A lone tryptophan stood out among the aliphatic, aromatic and polar side chains of a helical site on the target, a VapC toxin family PIN domain ribonuclease from Polynucleobacter.

Target sequence: MDFVLDNSIVMRWLFDDGGTKDRQYSETILNSIVAGTYTPIAPGIWPLEIANVISRAEAMGQIEEMRSAHFLEIIREMGVTTEPVSQSVCFGGVLHLARAYKLSSYDSAYLELAMRQGIPLATLDKDLIGAMKKVGVPRLLV

Starting minibinder, 65 residues: SAERQLLKFLLKKAQAAAGDPEEASRYLAIALGFLFTNPDNPELAARRRDLPDPEEFLERVLYGR

Computed backbone of the complex, before any changes:
Amino acid sequence: MDFVLDNSIVMRWLFDDGGTKDRQYSETILNSIVAGTYTPIAPGIWPLEIANVISRAEAMGQIEEMRSAHFLEIIREMGVTTEPVSQSVCFGGVLHLARAYKLSSYDSAYLELAMRQGIPLATLDKDLIGAMKKVGVPRLLV
Amino acid sequence: SAERQLLKFLLKKAQAAAGDPEEASRYLAIALGFLFTNPDNPELAARRRDLPDPEEFLERVLYGR
Repeated sequence: MDFVLDNSIVMRWLFDDGGTKDRQYSETILNSIVAGTYTPIAPGIWPLEIANVISRAEAMGQIEEMRSAHFLEIIREMGVTTEPVSQSVCFGGVLHLARAYKLSSYDSAYLELAMRQGIPLATLDKDLIGAMKKVGVPRLLV
Repeated sequence: SAERQLLKFLLKKAQAAAGDPEEASRYLAIALGFLFTNPDNPELAARRRDLPDPEEFLERVLYGR
């Protein structure tokens, strides 16, 4: 079964920080991918968001480049399918969701993909979770 | 832990690639690289010397086999 994978989950795998519930949830999502039960997809901005967080963390001395490089090799092997966010989708459904639910356009891209595909979304972002409830997108394994 | 599950993922990939030794070795190298760049695992280097086979080492670390 397909689901939309938010960057917040992936970053929790690398940094293993935050509260117990968030770490347990992100690990549950990881276990489902490893077991082959759920298949992750993401909007085309997903790899840029990952690269941005990693490069900033390296610049701040929070992680060494060799560890980041190995992590990204693992993520590449998961085969997360990305879907381009066309101009018509950006200026249409994505912008509509950003306005209606006071989301960033980046968060709205995840929500729009989940709505259009009729599939769950896995995220730790509270604003995105709130919008998901309002539009009826289930949070994966919650 | 998320690290353990990421390492299990790579070990599973290596085992599924048993018919392609070069590909299997690639997965194991990534797993060992990720494991040994974790700043919280200093004692594992000594254990690596005692178990030179990378798949056997990972199975011991992950499953106690």

All complexes were modelled, and every effect on binding was computed from those models rather than measured.

The starting design, the first baseline, met the target with two helices. On helix 1, binder A2 lay against that tryptophan, target W13, while binder L6, F9 and L10 covered a nonpolar patch formed by target L30, V34, F71, I74 and M78. On helix 2, binder F34 reached the same patch, and binder R26 and Y27 made polar contacts with target E77.

## Trial 1: F9A

F9A was predicted to be strongly deleterious. The phenylalanine on helix 1 had spanned target V34, I74, E77 and M78, and without it the binder could not be placed reliably. A methyl group was probably too small to cover this surface.

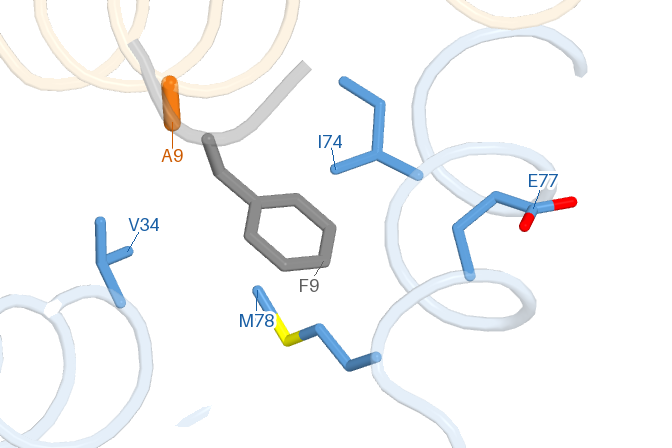
F9A overlaid on the baseline pose, with the old side chain in gray, the new one in orange and target V34, I74, E77 and M78 in blue. In every panel, a dashed line is a polar contact in that particular model; the description keeps to bonds found in a majority of the models.

## Trial 2: I30R

I30R, on helix 2, sharply diminished predicted binding. Arginine kept the isoleucine's contact with target E73 and added salt bridges to target E73 and E77, so the contacts did not explain the loss. Exposed ion pairs may have repaid too little of the cost of shedding water.

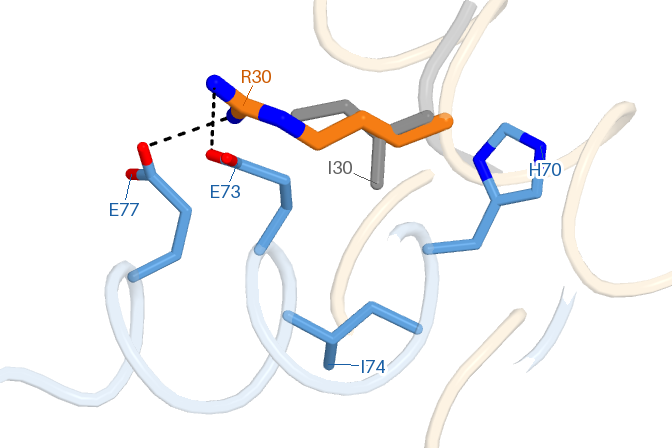
I30R beside target H70, E73, I74 and E77.

## Trial 3: F9R+A24M+E56R+E59D

The combination F9R+A24M+E56R+E59D was predicted to be highly deleterious, and no dependable binding mode emerged. Of the four binder residues, only F9 had been in steady contact. A charge on its largely nonpolar patch was a plausible cause, although the mutations were not separated.

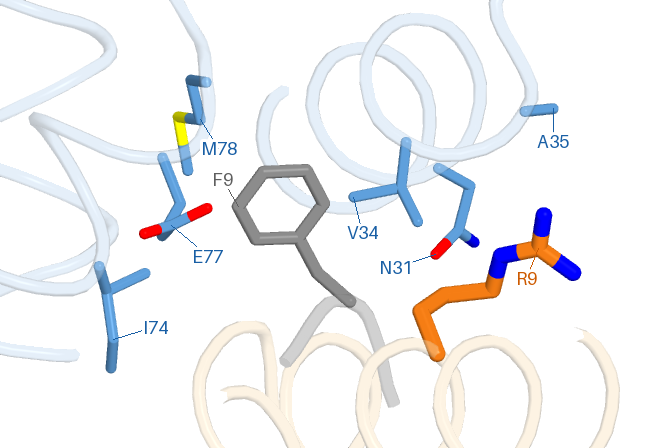
F9R with target N31, V34, A35, I74, E77 and M78.

## Trial 4: I30P

I30P was predicted to diminish binding. Proline still touched target E73, and new contacts appeared elsewhere, but binder F9 lost target I74, and binder K12 and Y27 lost their hydrogen bonds to the target. Lacking a backbone NH, proline may have distorted helix 2.

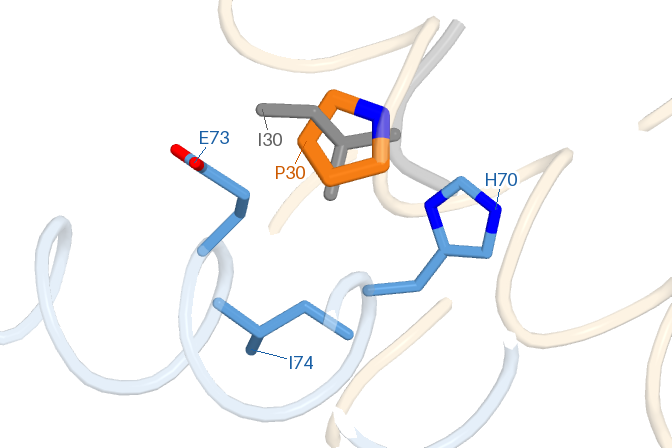
I30P near target H70, E73 and I74.

## Trial 5: I30K

For I30K, the predicted effect was deleterious. Lysine traded packing against target E73 for a salt bridge to target E77, while binder R26 lost its own bridge to that glutamate. The new charge appeared merely to displace an existing partner.

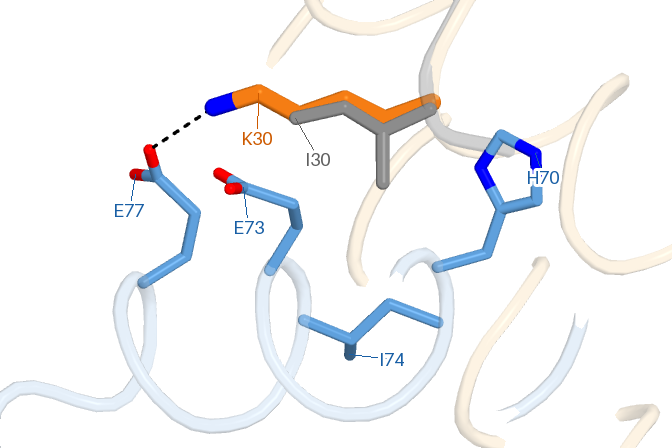
I30K facing target H70, E73, I74 and E77.

## Trial 6: G33L

Predicted binding diminished with G33L. The glycine on helix 2 had only grazed target H70, whereas leucine rested against it, and binder T37 gained a hydrogen bond to target R67. These added contacts left the decline unexplained.

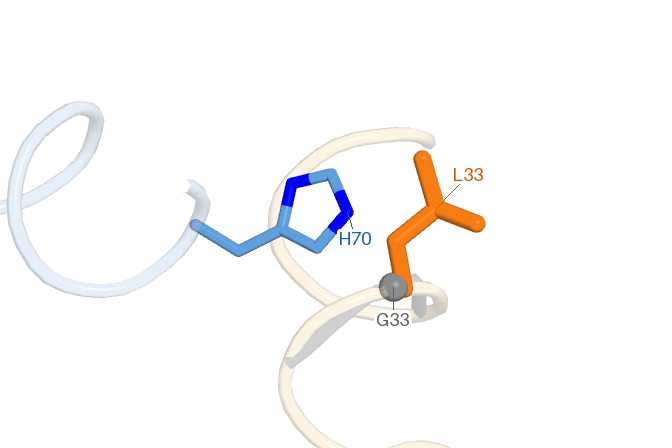
G33L next to target H70.

## Trial 7: F9V+L10Q+F34D+N38A

F9V+L10Q+F34D+N38A was predicted to diminish binding greatly, leaving the binder's position uncertain. Binder F9, L10 and F34 had converged on target I74, with F34 also contacting target R67, H70 and F71, and binder N38 had leaned on target R67. Smaller or more polar replacements probably dismantled the hydrophobic core of the interface, though no single mutation could be blamed.

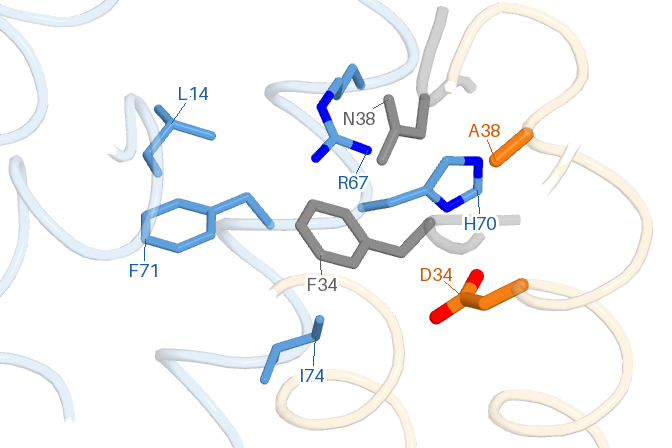
F34D and N38A overlaid on the baseline pose, with target L14, R67, H70, F71 and I74.

## Trial 8: L10M

L10M was predicted to boost binding. Leucine on helix 1 had contacted target I74, and methionine reached both that residue and target E77. Binder I30 also gained contact with target I74. The longer, unbranched side chain probably fitted the surface more closely while remaining nonpolar. This design became the baseline.

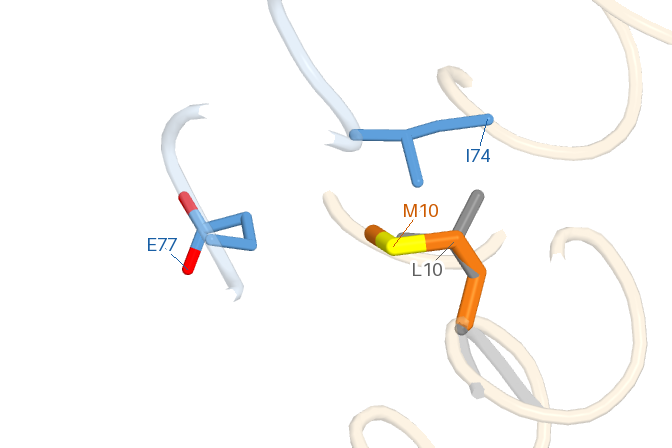
L10M against target I74 and E77.

## Trial 9: T37S

T37S was predicted to be neutral. Serine on helix 2 preserved threonine's contacts with target M66 and R67 and added a hydrogen bond to the arginine, but binder I30 lost target I74. Gain and loss may have cancelled, and the baseline kept T37.

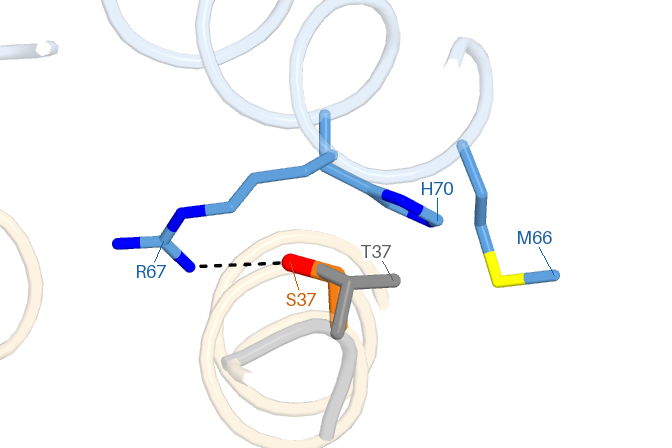
T37S with target M66, R67 and H70.

## Trial 10: L6M+F9A+E22A+T37S

Together, L6M+F9A+E22A+T37S greatly diminished predicted binding. Binder M6 added target W13 and M78 to leucine's contacts, binder S37 hydrogen-bonded to target R67, and position 22 made no steady contact. Binder A9, however, retained only target V34, and binder K12 lost its hydrogen bond to that residue's backbone. The missing ring likely contributed.

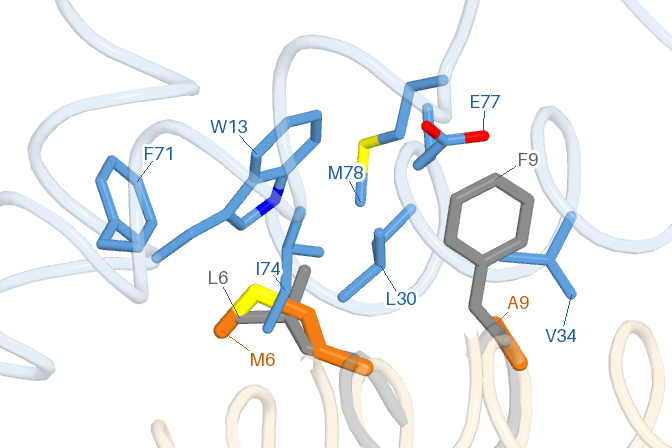
L6M and F9A among target W13, L30, V34, F71, I74, E77 and M78.

## Trial 11: A2G+L6N+M10E+K13E

A2G+L6N+M10E+K13E was predicted to be severely deleterious, with no reliable arrangement of the complex. Binder A2 had touched target W13, binder L6 and M10 had covered the nonpolar patch, and binder M10 and K13 had lain against target E77. Lost hydrophobic packing and repulsion between glutamates could both have played a part.

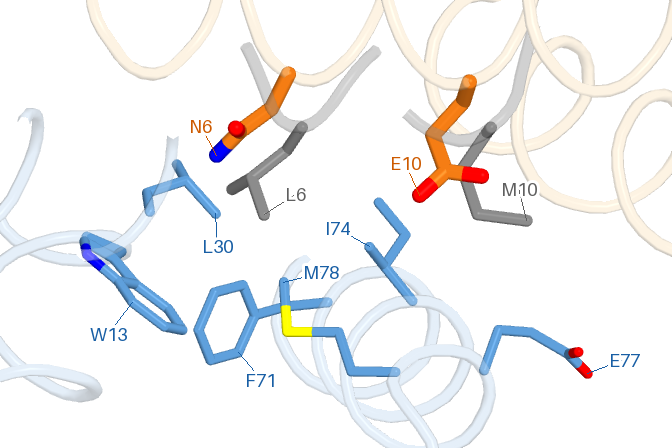
L6N and M10E overlaid on the baseline pose, with target W13, L30, F71, I74, E77 and M78.

## Trial 12: F9A

On the baseline carrying L10M, F9A was predicted to be deleterious. Alanine kept target V34 but lost target I74, E77 and M78, and the hydrogen bond from binder K12 disappeared. The penalty was smaller than in trial 1, perhaps because binder M10 helped hold helix 1 in place.

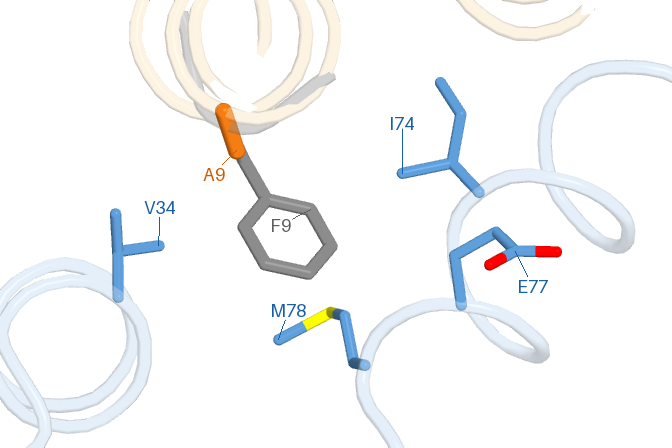
F9A opposite target V34, I74, E77 and M78.

## Trial 13: A2M+Q5K+F9Y+F34I

Predicted binding diminished steeply with A2M+Q5K+F9Y+F34I, and the binder could not be positioned with confidence. Binder A2 had contacted target W13, binder Q5 had lain along target E27, L30 and N31, and both phenylalanines had met target I74. Crowding at position 2 or loss of the ring at 34 might have mattered, but neither was tested alone.

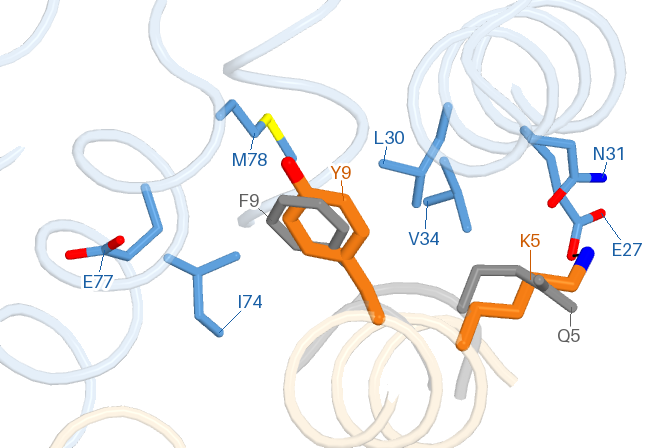
F9Y and Q5K with target E27, L30, N31, V34, I74, E77 and M78.

## Trial 14: K12R

The predicted effect of K12R was neutral. Lysine on helix 1 had donated a hydrogen bond to the backbone of target V34, which arginine only brushed. That bond apparently contributed little, and the baseline was unchanged.

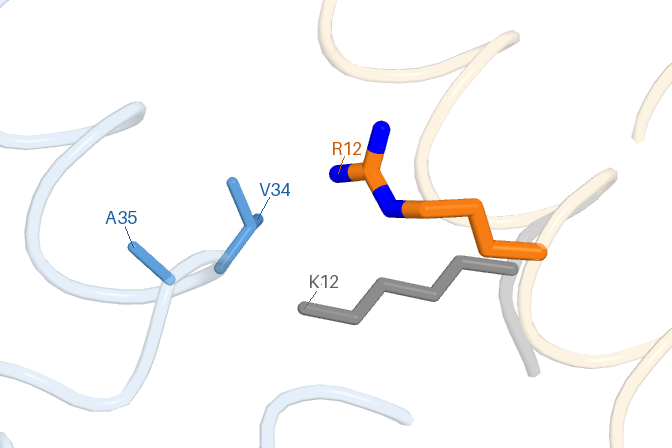
K12R beside target V34 and A35.

## Trial 15: F9Y

F9Y alone was predicted to be neutral and was not kept. Tyrosine still covered target V34, E77 and M78, exchanging contact with target I74 for a hydrogen bond to the backbone of target E77. Either aromatic ring seemed adequate, suggesting that the loss in trial 13 involved the other mutations.

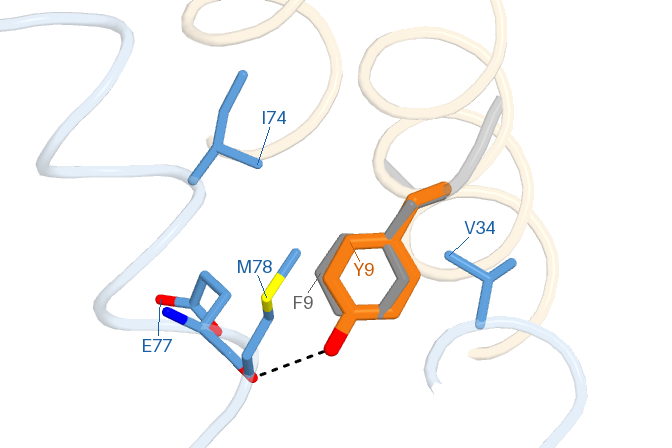
F9Y with target V34, I74, E77 and M78.

## Trial 16: Q5I+T37S+D40G+R47Q

Q5I+T37S+D40G+R47Q was predicted to be beneficial, and all four mutations entered the baseline. Binder I5 met target E27, L30 and N31 as glutamine had, but with a nonpolar surface that may have suited the leucine better. Binder S37 hydrogen-bonded to target R67 and lost target M66, while positions 40, in a loop, and 47, on helix 3, made no steady contact. The backbone hydrogen bond to target E27 moved from binder S1 to A2, and binder K12 lost its bond to target V34. T37S alone had been neutral and the others were never isolated, so the gain belonged to the set.

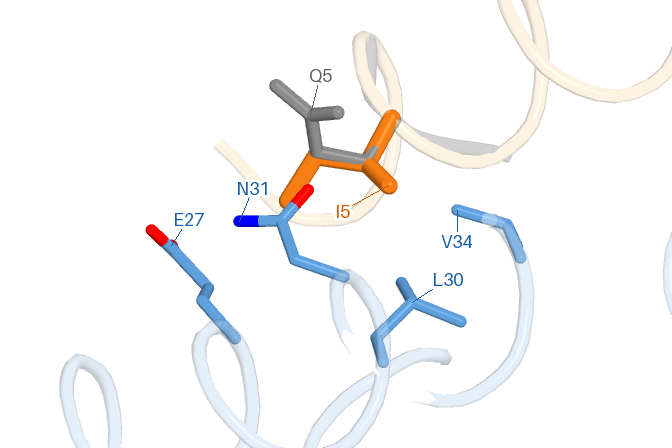
Q5I alongside target E27, L30, N31 and V34.

## Trial 17: L6Q

L6Q was predicted to diminish binding. Leucine on helix 1 had nestled among target L30, F71 and I74. Glutamine lost the first of these, and binder F9 lost target I74. A polar amide was probably a poor match for such hydrophobic surroundings.

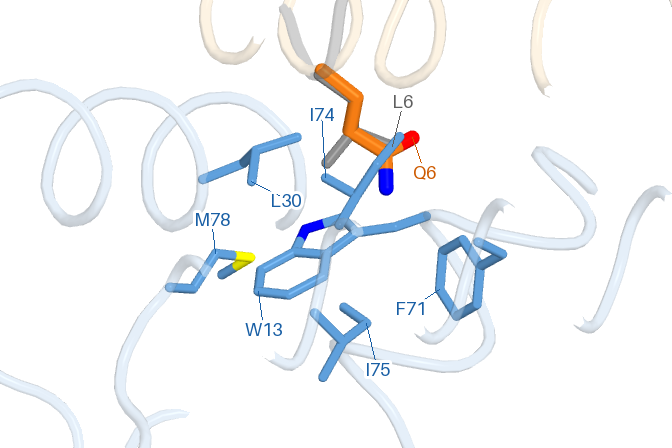
L6Q among target W13, L30, F71, I74, I75 and M78.

## Trial 18: S37W

S37W had a deleterious predicted effect. Tryptophan spread across target E64, M66 and R67 but gave up serine's hydrogen bond to the arginine. A bulky ring may have gained little on this largely charged surface.

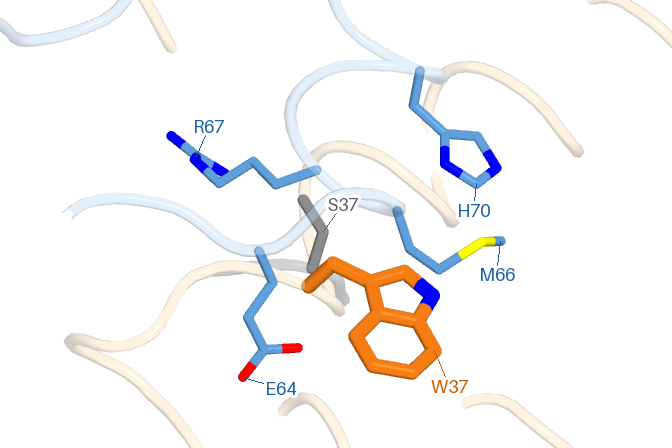
S37W near target E64, M66, R67 and H70.

## The final design

The best design came from trial 16 and carried Q5I+L10M+T37S+D40G+R47Q. It was predicted to bind better than the starting design, with a confidently modelled interface.

Final sequence: SAERILLKFMLKKAQAAAGDPEEASRYLAIALGFLFSNPGNPELAAQRRDLPDPEEFLERVLYGR

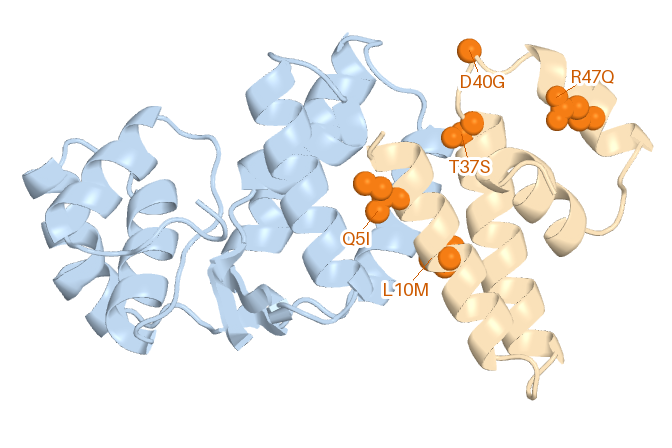
The final complex, with the target in pale blue, the binder in pale orange and side chains that differ from the start as orange spheres.

## What the predictions favored

The predictions favored hydrophobic coverage of target I74 and its neighbors: leucine at binder position 6, phenylalanine or tyrosine at 9, and methionine at 10. Binder F34 covered the same patch, though it was only ever changed alongside other residues. Isoleucine at binder position 30 outperformed every replacement tried, and isoleucine at 5 was part of a beneficial set. Around this core, binder R26 and Y27 paired with target E77, while binder E3 and a small hydroxyl side chain at 37 met target R67.

The predictions disfavored shrinking binder position 9, making 6 polar, putting proline or a positive charge at 30, and adding bulk at 33 or 37. Extra salt bridges or contacts around the edge did not by themselves improve predicted binding, and the favored designs all kept the nonpolar core intact.